Interviewer: We start with a nanobody against a DUF433 domain-containing protein from Haliscomenobacter sp., both numbered sequentially along the chain.

Target: MLFIALSNNFMDLNKTAMTALQKVEALLSEFTPGERAMLIQKVADGDAQAFLGIEKTLGVCGGSACIIPTRIPVWSLVASKKLGFNDAELLENYPTLRQQDLDNAWNYYLIYQKEIESKMLQNNEA

Starting design: QVQLVESGGGLVQAEGSLRLSCLVSGDIDNVFAQGWYRQAPGKQREFVARIYGKSRTEYADSVRGRFTISKDNSKKTLYLQMGSLQPEDTAVYYCRLTIDEPYWGQGTQVTVSS

Predicted complex (target, then binder):
């Protein structure tokens, strides 16, 4: 998988050279507003696997976005939030989670709202 | 792998009571929802009762006040206490558990005679 291979190379680059992220950050001031908008769209259209502590893996959570290394899908956390559970209650219900995992889930939902809402409908219709 | 086995169904007279049990095999950590559904002959499966998280419950209007859902995590068992049973409650009752996706039991028949 591309992210796994990049992660291994990323370890080497962190020791000897600028990371890809650091190189992009150095160039951002040179982008026009239009170029920044295009970059944001390209990042948003990219594969969401293994990003922000969340993966979509065939055979795990039915391929749904899940908090790694857990098998807790983002859609179930969002569904719980909409039912009125707060973060503290969620951490009690899901003892394997940390607050950072919830923050990652909320950020994921902000970006991929339609995906998560579709999964909630698929799993709550009866 | 999660498996659900219902028990406690049977024949009961109107106004009677039954308690259904659903034994869960497998890991029940991270459960989003646990519930009961039923399907009468010739009808679609319908929601009966559900628990979200530790203790938040919901009931279908048709059973509110007569049925009580509960669970015992130490026994990995979900319960449905059915009281004031009526012939309209006759159905196959199914246990449903949602973790990453929904899981269903095989069903247990409940028949309420006049």
């Amino acid at each position: 998988m591309l992210f796994i291979a990049l992660s291994n190379n990323f370890m080497d680059l962190n020791k000897t050279a600028m990371t890809a992220l650091q190189k992009v950050e150095a160039l951002l001031s040179e982008f026009t507003p239009g170029e920044r908008a295009m970059l944001i769209q390209k990042v948003a259209d990219g594969d969401a696997q293994a990003f922000l502590g969340i993966e979509k893996t065939l055979g795990v959570c039915g391929g749904s976005a899940c908090i790694i290394p857990t098998r807790i899908p983002v859609w179930s956390l969002v569904a719980s939030k909409k039912l009125g559970f707060n973060d503290a209650e969620l951490l009690e219900n899901y003892p394997t989670l940390r607050q950072q995992d919830l923050d990652n889930a909320w950020n994921y939902y902000l970006i991929y709202q339609k995906e998560i809402e579709s999964k909630m409908l698929q799993n709550n219709e009866a | 792998q999660v498996q659900l086995v219902e028990s406690g169904g049977g024949l009961v007279q109107a106004e009677g009571s039954l308690r259904l049990s659903c034994l869960v095999s497998g890991d029940i950590d991270n459960v989003f929802a646990q519930g009961w559904y039923r399907q009468a002959p010739g009808k679609q499966r319908e929601f009966v009762a559900r628990i979200y998280g530790k203790s938040r419950t919901e009931y279908a209007d048709s059973v509110r006040g007569r049925f009580t859902i509960s669970k015992d995590n130490s026994k990995k068992t979900l319960y449905l206490q059915m009281g004031s049973l009526q012939p309209e409650d006759t159905a196959v009752y199914y246990c449903r558990l949602t973790i990453d996706e929904p899981y269903w039991g095989q069903g247990t028949q409940v028949t309420v005679s006049s």

How does it sit?

Designer: The binder's Phe32 lies against the target's helical Trp75, Ser76, Ala79 and Leu83, and its Asn30 meets Ile72 and Tyr94. From CDR2, Tyr52 and Arg56 cover the target's Leu83 and Phe85 region. From CDR3, Thr98 touches the target's Trp75 and Asp100 forms a salt bridge with Arg71. No binder here was made or tested, so all structures and outcomes are predictions.

Interviewer: What does Y52W/G53R do in CDR2?

Designer: It underperforms badly in silico. The binder's Tyr52 rested on the target's Leu83 and Phe85, while Gly53 grazed Phe85 and Asn93. With both enlarged, no reliable pose emerges, and either change could be responsible.

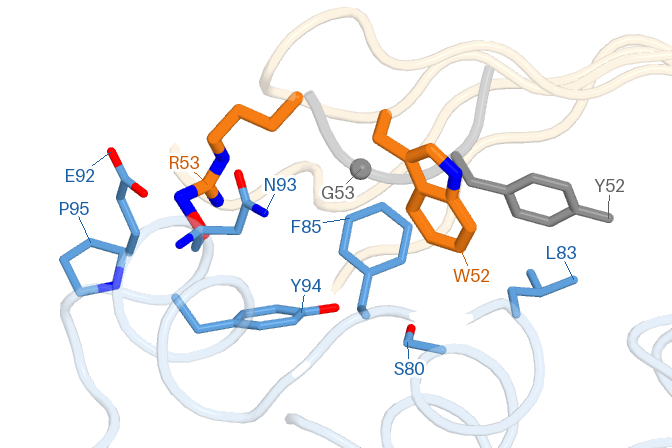
Y52W/G53R near the target's Leu83, Phe85 and Asn93, with old side chains gray, new ones orange and target residues blue. Each close-up shows one of several predicted models, with close polar atoms joined by dashes; the text counts only contacts that most of the models share.

Interviewer: And Y52K alone?

Designer: Expected affinity falls sharply, and the binder's placement becomes uncertain. Flexible, charged lysine probably cannot replace a ring against the target's hydrophobic Leu83 and Phe85.

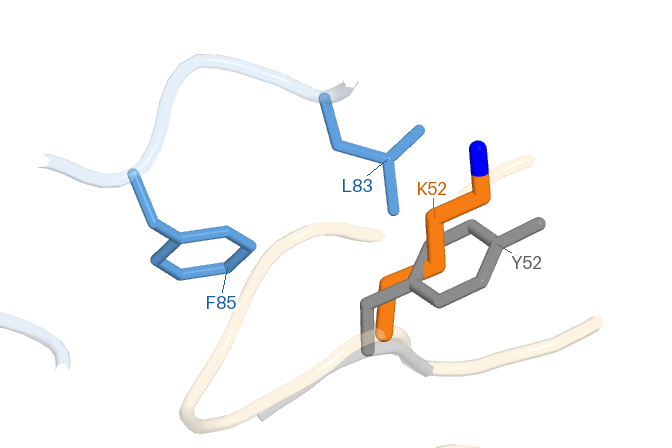
Y52K laid onto the earlier pose, beside the target's Leu83 and Phe85.

Interviewer: What about R96S/D100V in CDR3?

Designer: That design underperforms heavily in silico, with no dependable pose. The binder's Arg96 only brushed the target's C-terminus, but its Asp100 touched Cys61 and Pro73 and paired with Arg71. Valine cannot pair that way, though Ser96 may also contribute.

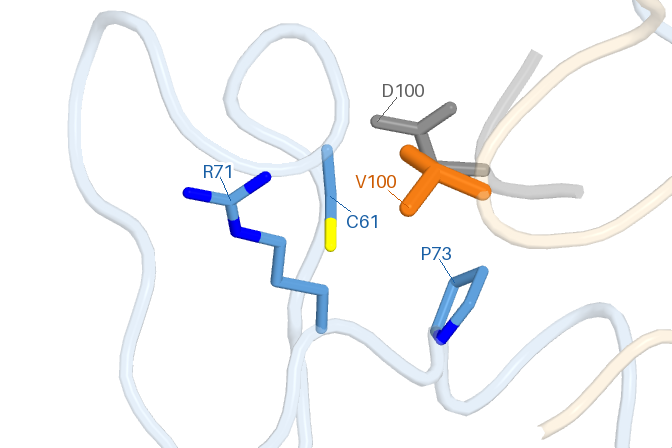
D100V with the target's Cys61, Arg71 and Pro73.

Interviewer: Does I28V in CDR1 matter?

Designer: Expected affinity is about unchanged, and the starting design remains the current lead. Neither side chain steadily touches the target. Elsewhere, the binder's Arg96 gains a salt bridge to the target's Glu125, while its Asp100 loses Pro73.

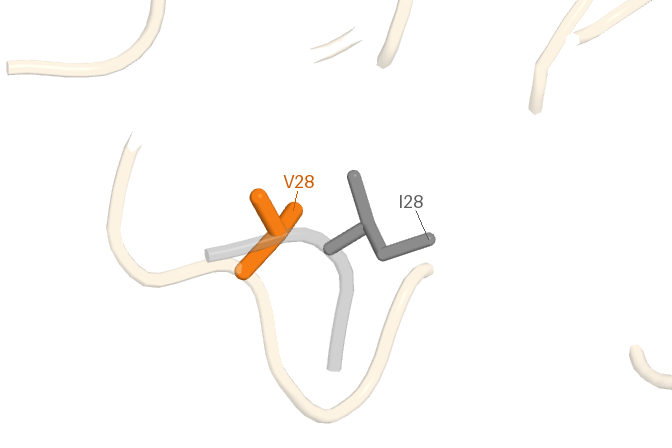
I28V, with no target residue close enough to draw.

Interviewer: How does Y52F/D100L fare?

Designer: It greatly underperforms in silico and has no trustworthy pose. Binder position 52 keeps its ring but loses its hydroxyl, and position 100 loses the charge that met the target's Arg71. Their effects cannot be separated.

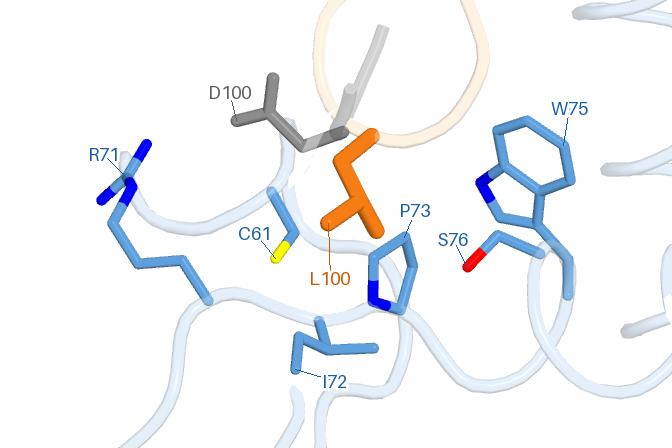
D100L laid onto the earlier pose, near the target's Cys61, Arg71 and Pro73.

Interviewer: And I99E/D100Y?

Designer: This is expected to reduce affinity. The binder's Ile99 only skimmed the target's Pro73 and Trp75, and the new pose is uncertain. Moving the acid back one position apparently does not replace Asp100's pairing with the target's Arg71.

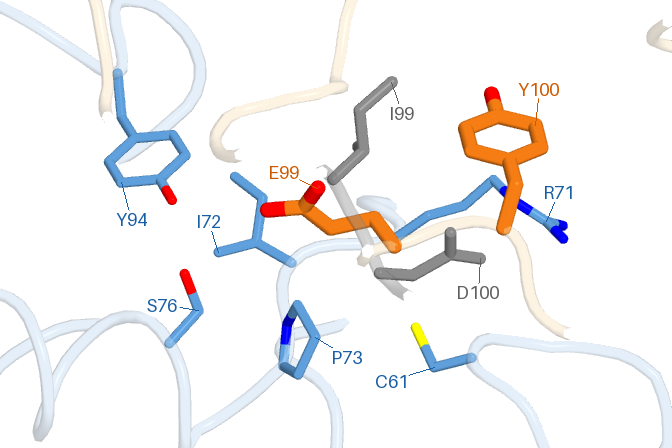
I99E/D100Y near the target's Cys61, Arg71 and Pro73.

Interviewer: What happens with R56E/E58D in CDR2?

Designer: A large reduction in affinity is expected, and the pose is unresolved. The binder's Arg56 lay on the target's Phe85 and hydrogen-bonded to the Leu83 backbone, while its Glu58 had no steady partner. Glutamate cannot donate that bond, making R56E the likelier cause.

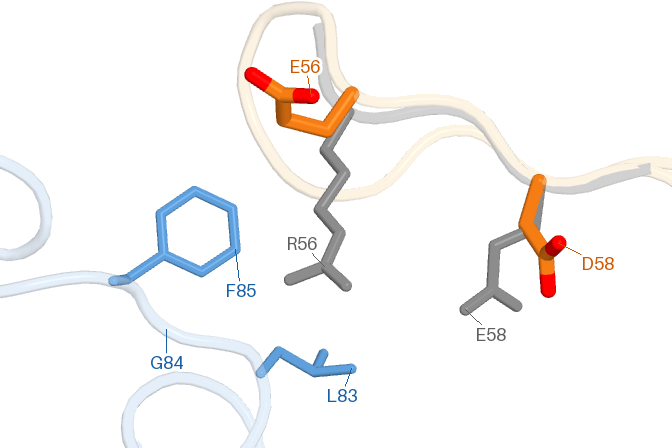
R56E/E58D laid onto the earlier pose, near the target's Leu83, Gly84 and Phe85.

Interviewer: What about G53Y?

Designer: It outperforms the starting design in silico and becomes the current lead. Where glycine barely reached, the binder's Tyr53 nestles among the target's Ser80, Phe85, Leu90, Asn93 and Tyr94, hydrogen-bonding to Ser80 and Tyr94. A ring with a polar tip seems to suit this partly hydrophobic pocket, although the binder's Lys54 loses contact with Glu92.

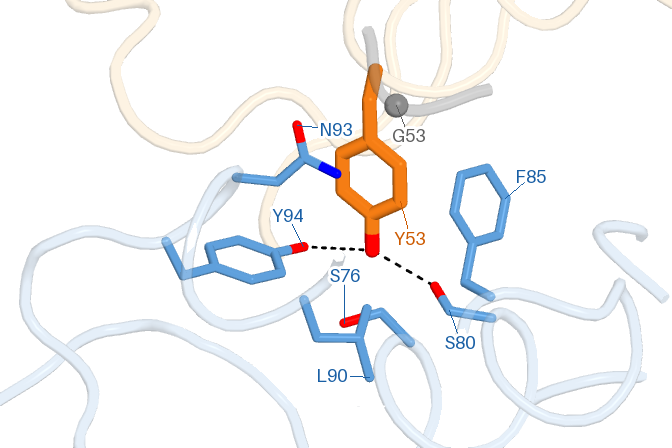
G53Y among the target's Ser80, Phe85, Leu90, Asn93 and Tyr94.

Interviewer: On that background, what does F32Y/R96Y do?

Designer: It underperforms the current lead by a wide margin in silico, without a credible pose. The binder's Phe32 lay along the target's helix from Trp75 to Leu83, where a hydroxyl may not fit. However, the binder also gives up Arg96, which hydrogen-bonded to the target's Asn123 backbone.

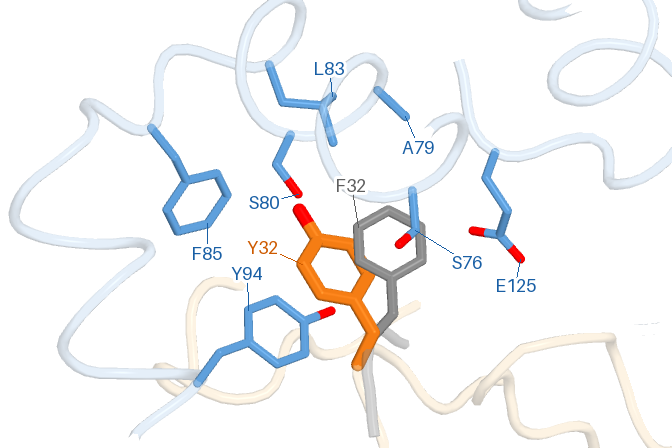
F32Y laid onto the earlier pose, near the target's Ser76, Ala79 and Leu83.

Interviewer: And R56G/D100H?

Designer: This is expected to reduce affinity severely, and no pose is convincing. The binder loses both Arg56's hold on the target's Leu83 and Phe85 and Asp100's charge opposite Arg71. Either loss might be enough.

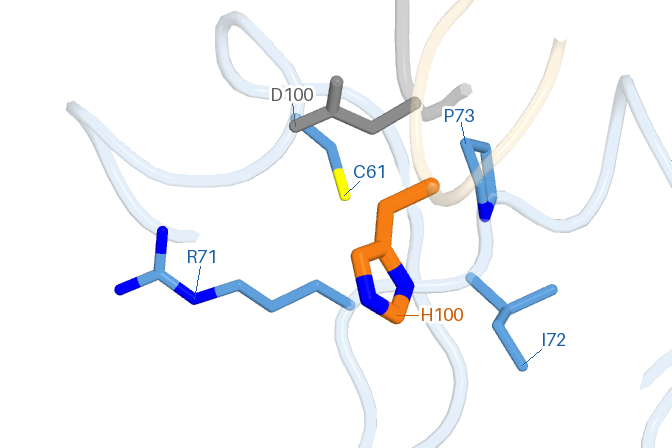
D100H near the target's Cys61, Arg71 and Pro73.

Interviewer: How about F32Y/K54A?

Designer: In silico it underperforms by a long way, with its placement in doubt. The binder's Lys54 hardly touched the target's Asn93, so suspicion falls on the hydroxyl added against the target's helix. Still, F32Y is not isolated.

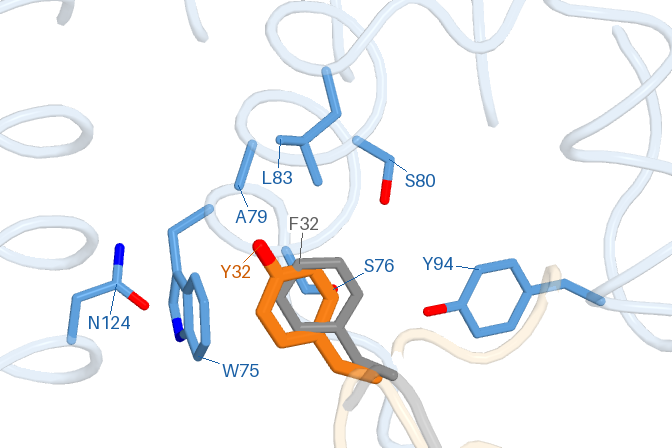
F32Y beside the target's Trp75, Ser76, Ala79 and Leu83.

Interviewer: What does Y52N give?

Designer: A steep drop in expected affinity, and no settled pose. Small, polar asparagine presumably leaves the target's Leu83 and Phe85 without the cover tyrosine provided.

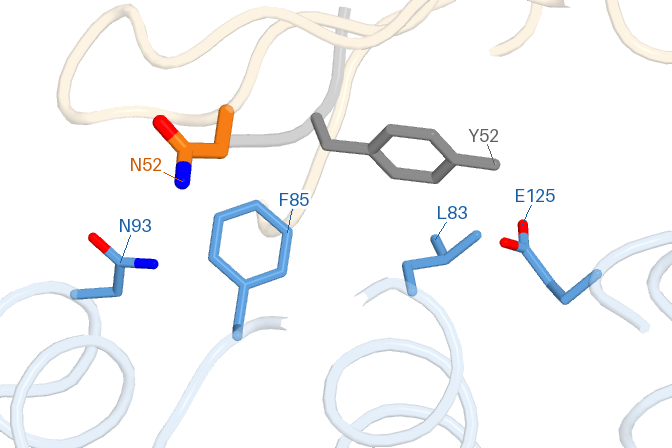
Y52N near the target's Leu83, Phe85 and Glu125.

Interviewer: And R50K/T98V, spanning CDR2 and CDR3?

Designer: The pair is expected to enhance affinity and carries forward into the current lead. The binder's Arg50 merely brushed the target's Asn124, whereas Lys50 forms a salt bridge with Glu125, which Tyr52 now also touches and hydrogen-bonds to. The binder's Val98 keeps threonine's contact with the target's Trp75, offering a more hydrophobic surface. Either change could supply the gain.

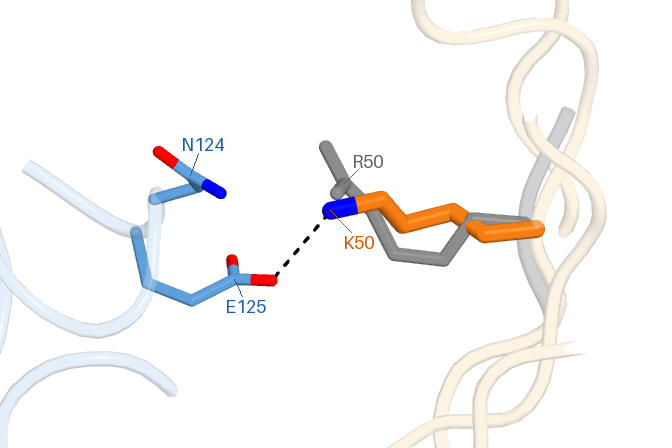
R50K with the target's Asn124 and Glu125.

Interviewer: What about P102K in CDR3?

Designer: It underperforms the current lead substantially in silico. Proline grazed the target's Asn123, while lysine rests on it and hydrogen-bonds to the Gln122 backbone. The binder's Phe32 and Glu101 gain contacts too, but its Phe32 and Tyr52 both lose the target's Glu125. That loss, or a looser loop without proline, may outweigh the additions.

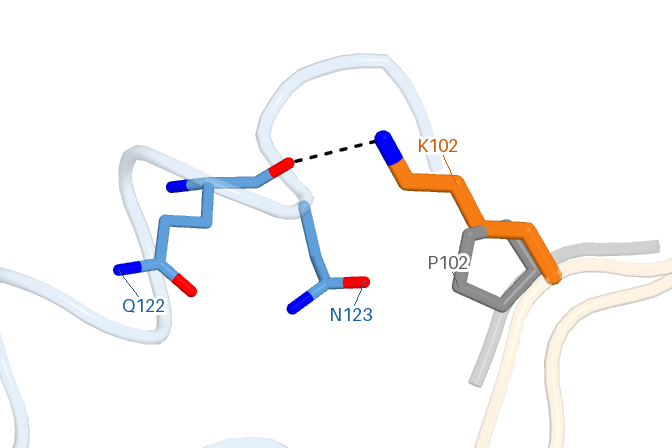
P102K beside the target's Gln122 and Asn123.

Interviewer: And N30W in CDR1?

Designer: Expected affinity is greatly reduced. Tryptophan keeps asparagine's contacts with the target's Ile72 and Tyr94 and adds Arg71 and Pro73. The contacts do not explain this result, though crowding is possible.

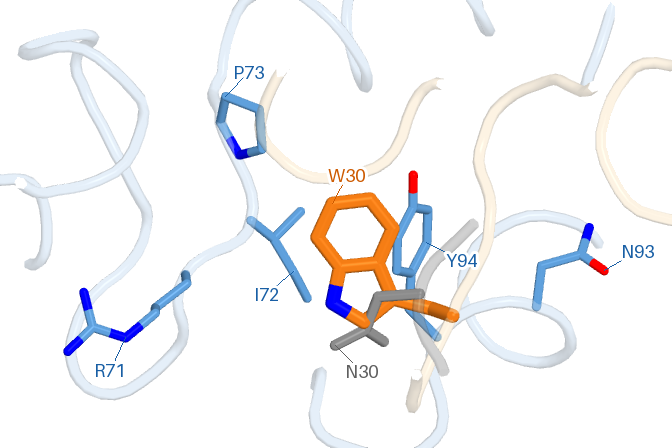
N30W near the target's Arg71, Ile72, Pro73 and Tyr94.

Interviewer: What happens with Y53G?

Designer: The reversal underperforms strongly in silico. Glycine vacates the pocket and gives up the hydrogen bonds to the target's Ser80 and Tyr94. The binder's Phe32, Lys50 and Tyr52 also lose interactions with the target's Glu125, suggesting that Tyr53 steadies the wider interface.

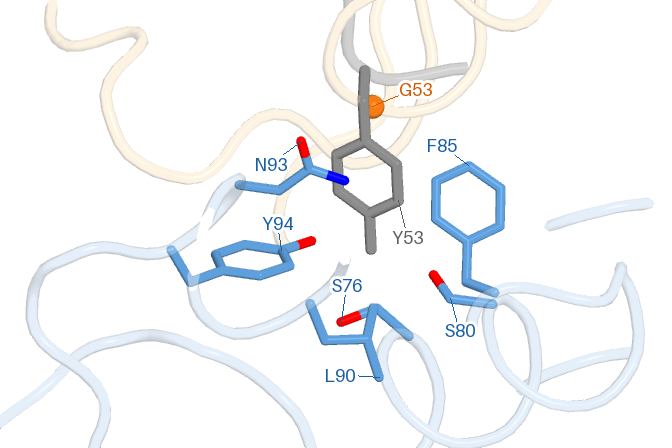
Y53G near the target's Ser80, Phe85, Leu90, Asn93 and Tyr94.

Interviewer: How does D29V/I99K fare?

Designer: It outperforms the current lead in silico and takes its place. Binder position 29 has no steady contact before or after, and Lys99, like isoleucine, only skims the target's Pro73. The binder's Glu101 now meets the target's Cys61 and Gly62, so the benefit may be indirect, through loop shape or overall charge.

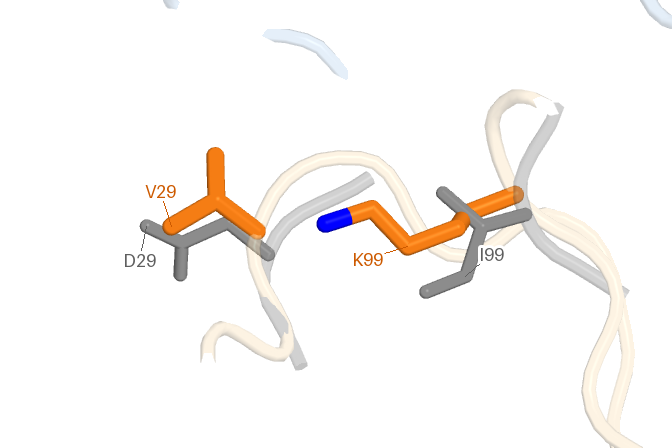
D29V/I99K, with no target residue close enough to draw.

Interviewer: And Y52W/R56Y?

Designer: These changes are expected to reduce affinity drastically, and the pose becomes unreliable. The binder's Tyr52 and Arg56 shared the target's Leu83 and Phe85, hydrogen-bonding to Glu125 and the Leu83 backbone respectively. The replacement rings probably cannot reproduce that geometry.

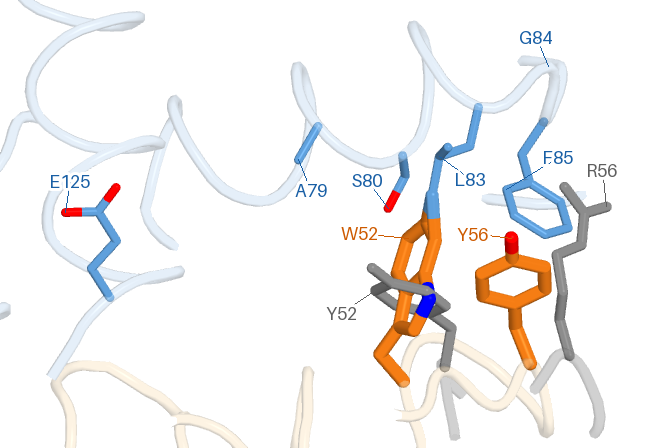
Y52W/R56Y near the target's Leu83, Phe85 and Glu125.

Interviewer: What about N30F/R56L?

Designer: It underperforms markedly in silico, with no secure placement. Phenylalanine adds bulk where the binder's Asn30 met the target's Ile72 and Tyr94, and leucine cannot make Arg56's bond to the target's Leu83 backbone. Both are plausible causes.

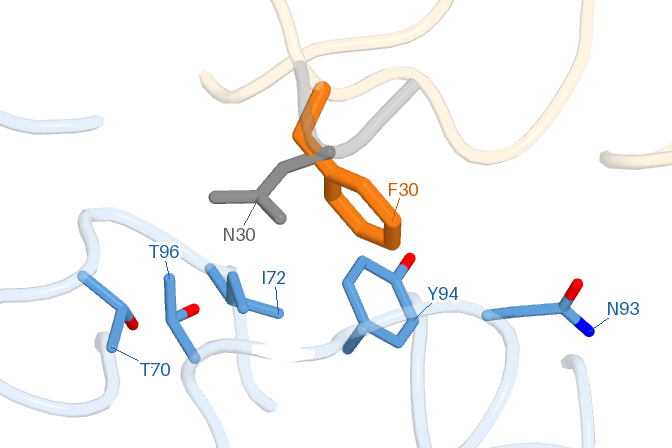
N30F laid onto the earlier pose, near the target's Ile72 and Tyr94.

Interviewer: Which design is best overall?

Designer: The one carrying D29V/R50K/G53Y/T98V/I99K. It far outperforms the start in silico, with a confidently predicted interface.

Final design: QVQLVESGGGLVQAEGSLRLSCLVSGDIVNVFAQGWYRQAPGKQREFVAKIYYKSRTEYADSVRGRFTISKDNSKKTLYLQMGSLQPEDTAVYYCRLVKDEPYWGQGTQVTVSS

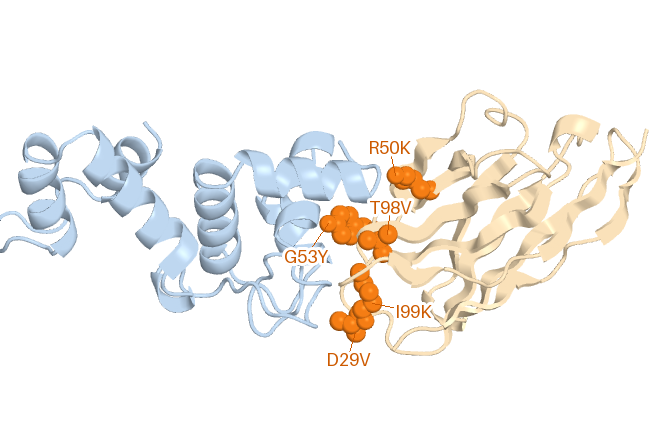
The final complex, with the target pale blue, the binder pale orange and side chains that differ from the start as orange spheres.

Interviewer: So what does this target want from a binder?

Designer: The predictions favor an aromatic core. The clearest case is the binder's Tyr53, filling the pocket between the target's Ser80, Phe85 and Tyr94. Beside it, the binder's Tyr52 covers Leu83 and Phe85 and bonds to Glu125, and its Phe32 lies along the Trp75 helix.

Around that core, they favor the binder's Lys50 opposite the target's Glu125, Arg56 at the Leu83 backbone, compact Val98 on Trp75, and Asp100 near Arg71, although that last pair touches without a salt bridge in the final model. These preferences, like that for Phe32, rest on combined changes, as does the benefit of Val29 and Lys99 on the binder's periphery.

The predictions disfavor lysine or asparagine at binder position 52, glycine at 53, bulky rings at 30 and lysine in place of Pro102. Extra contacts alone do not guarantee higher predicted affinity.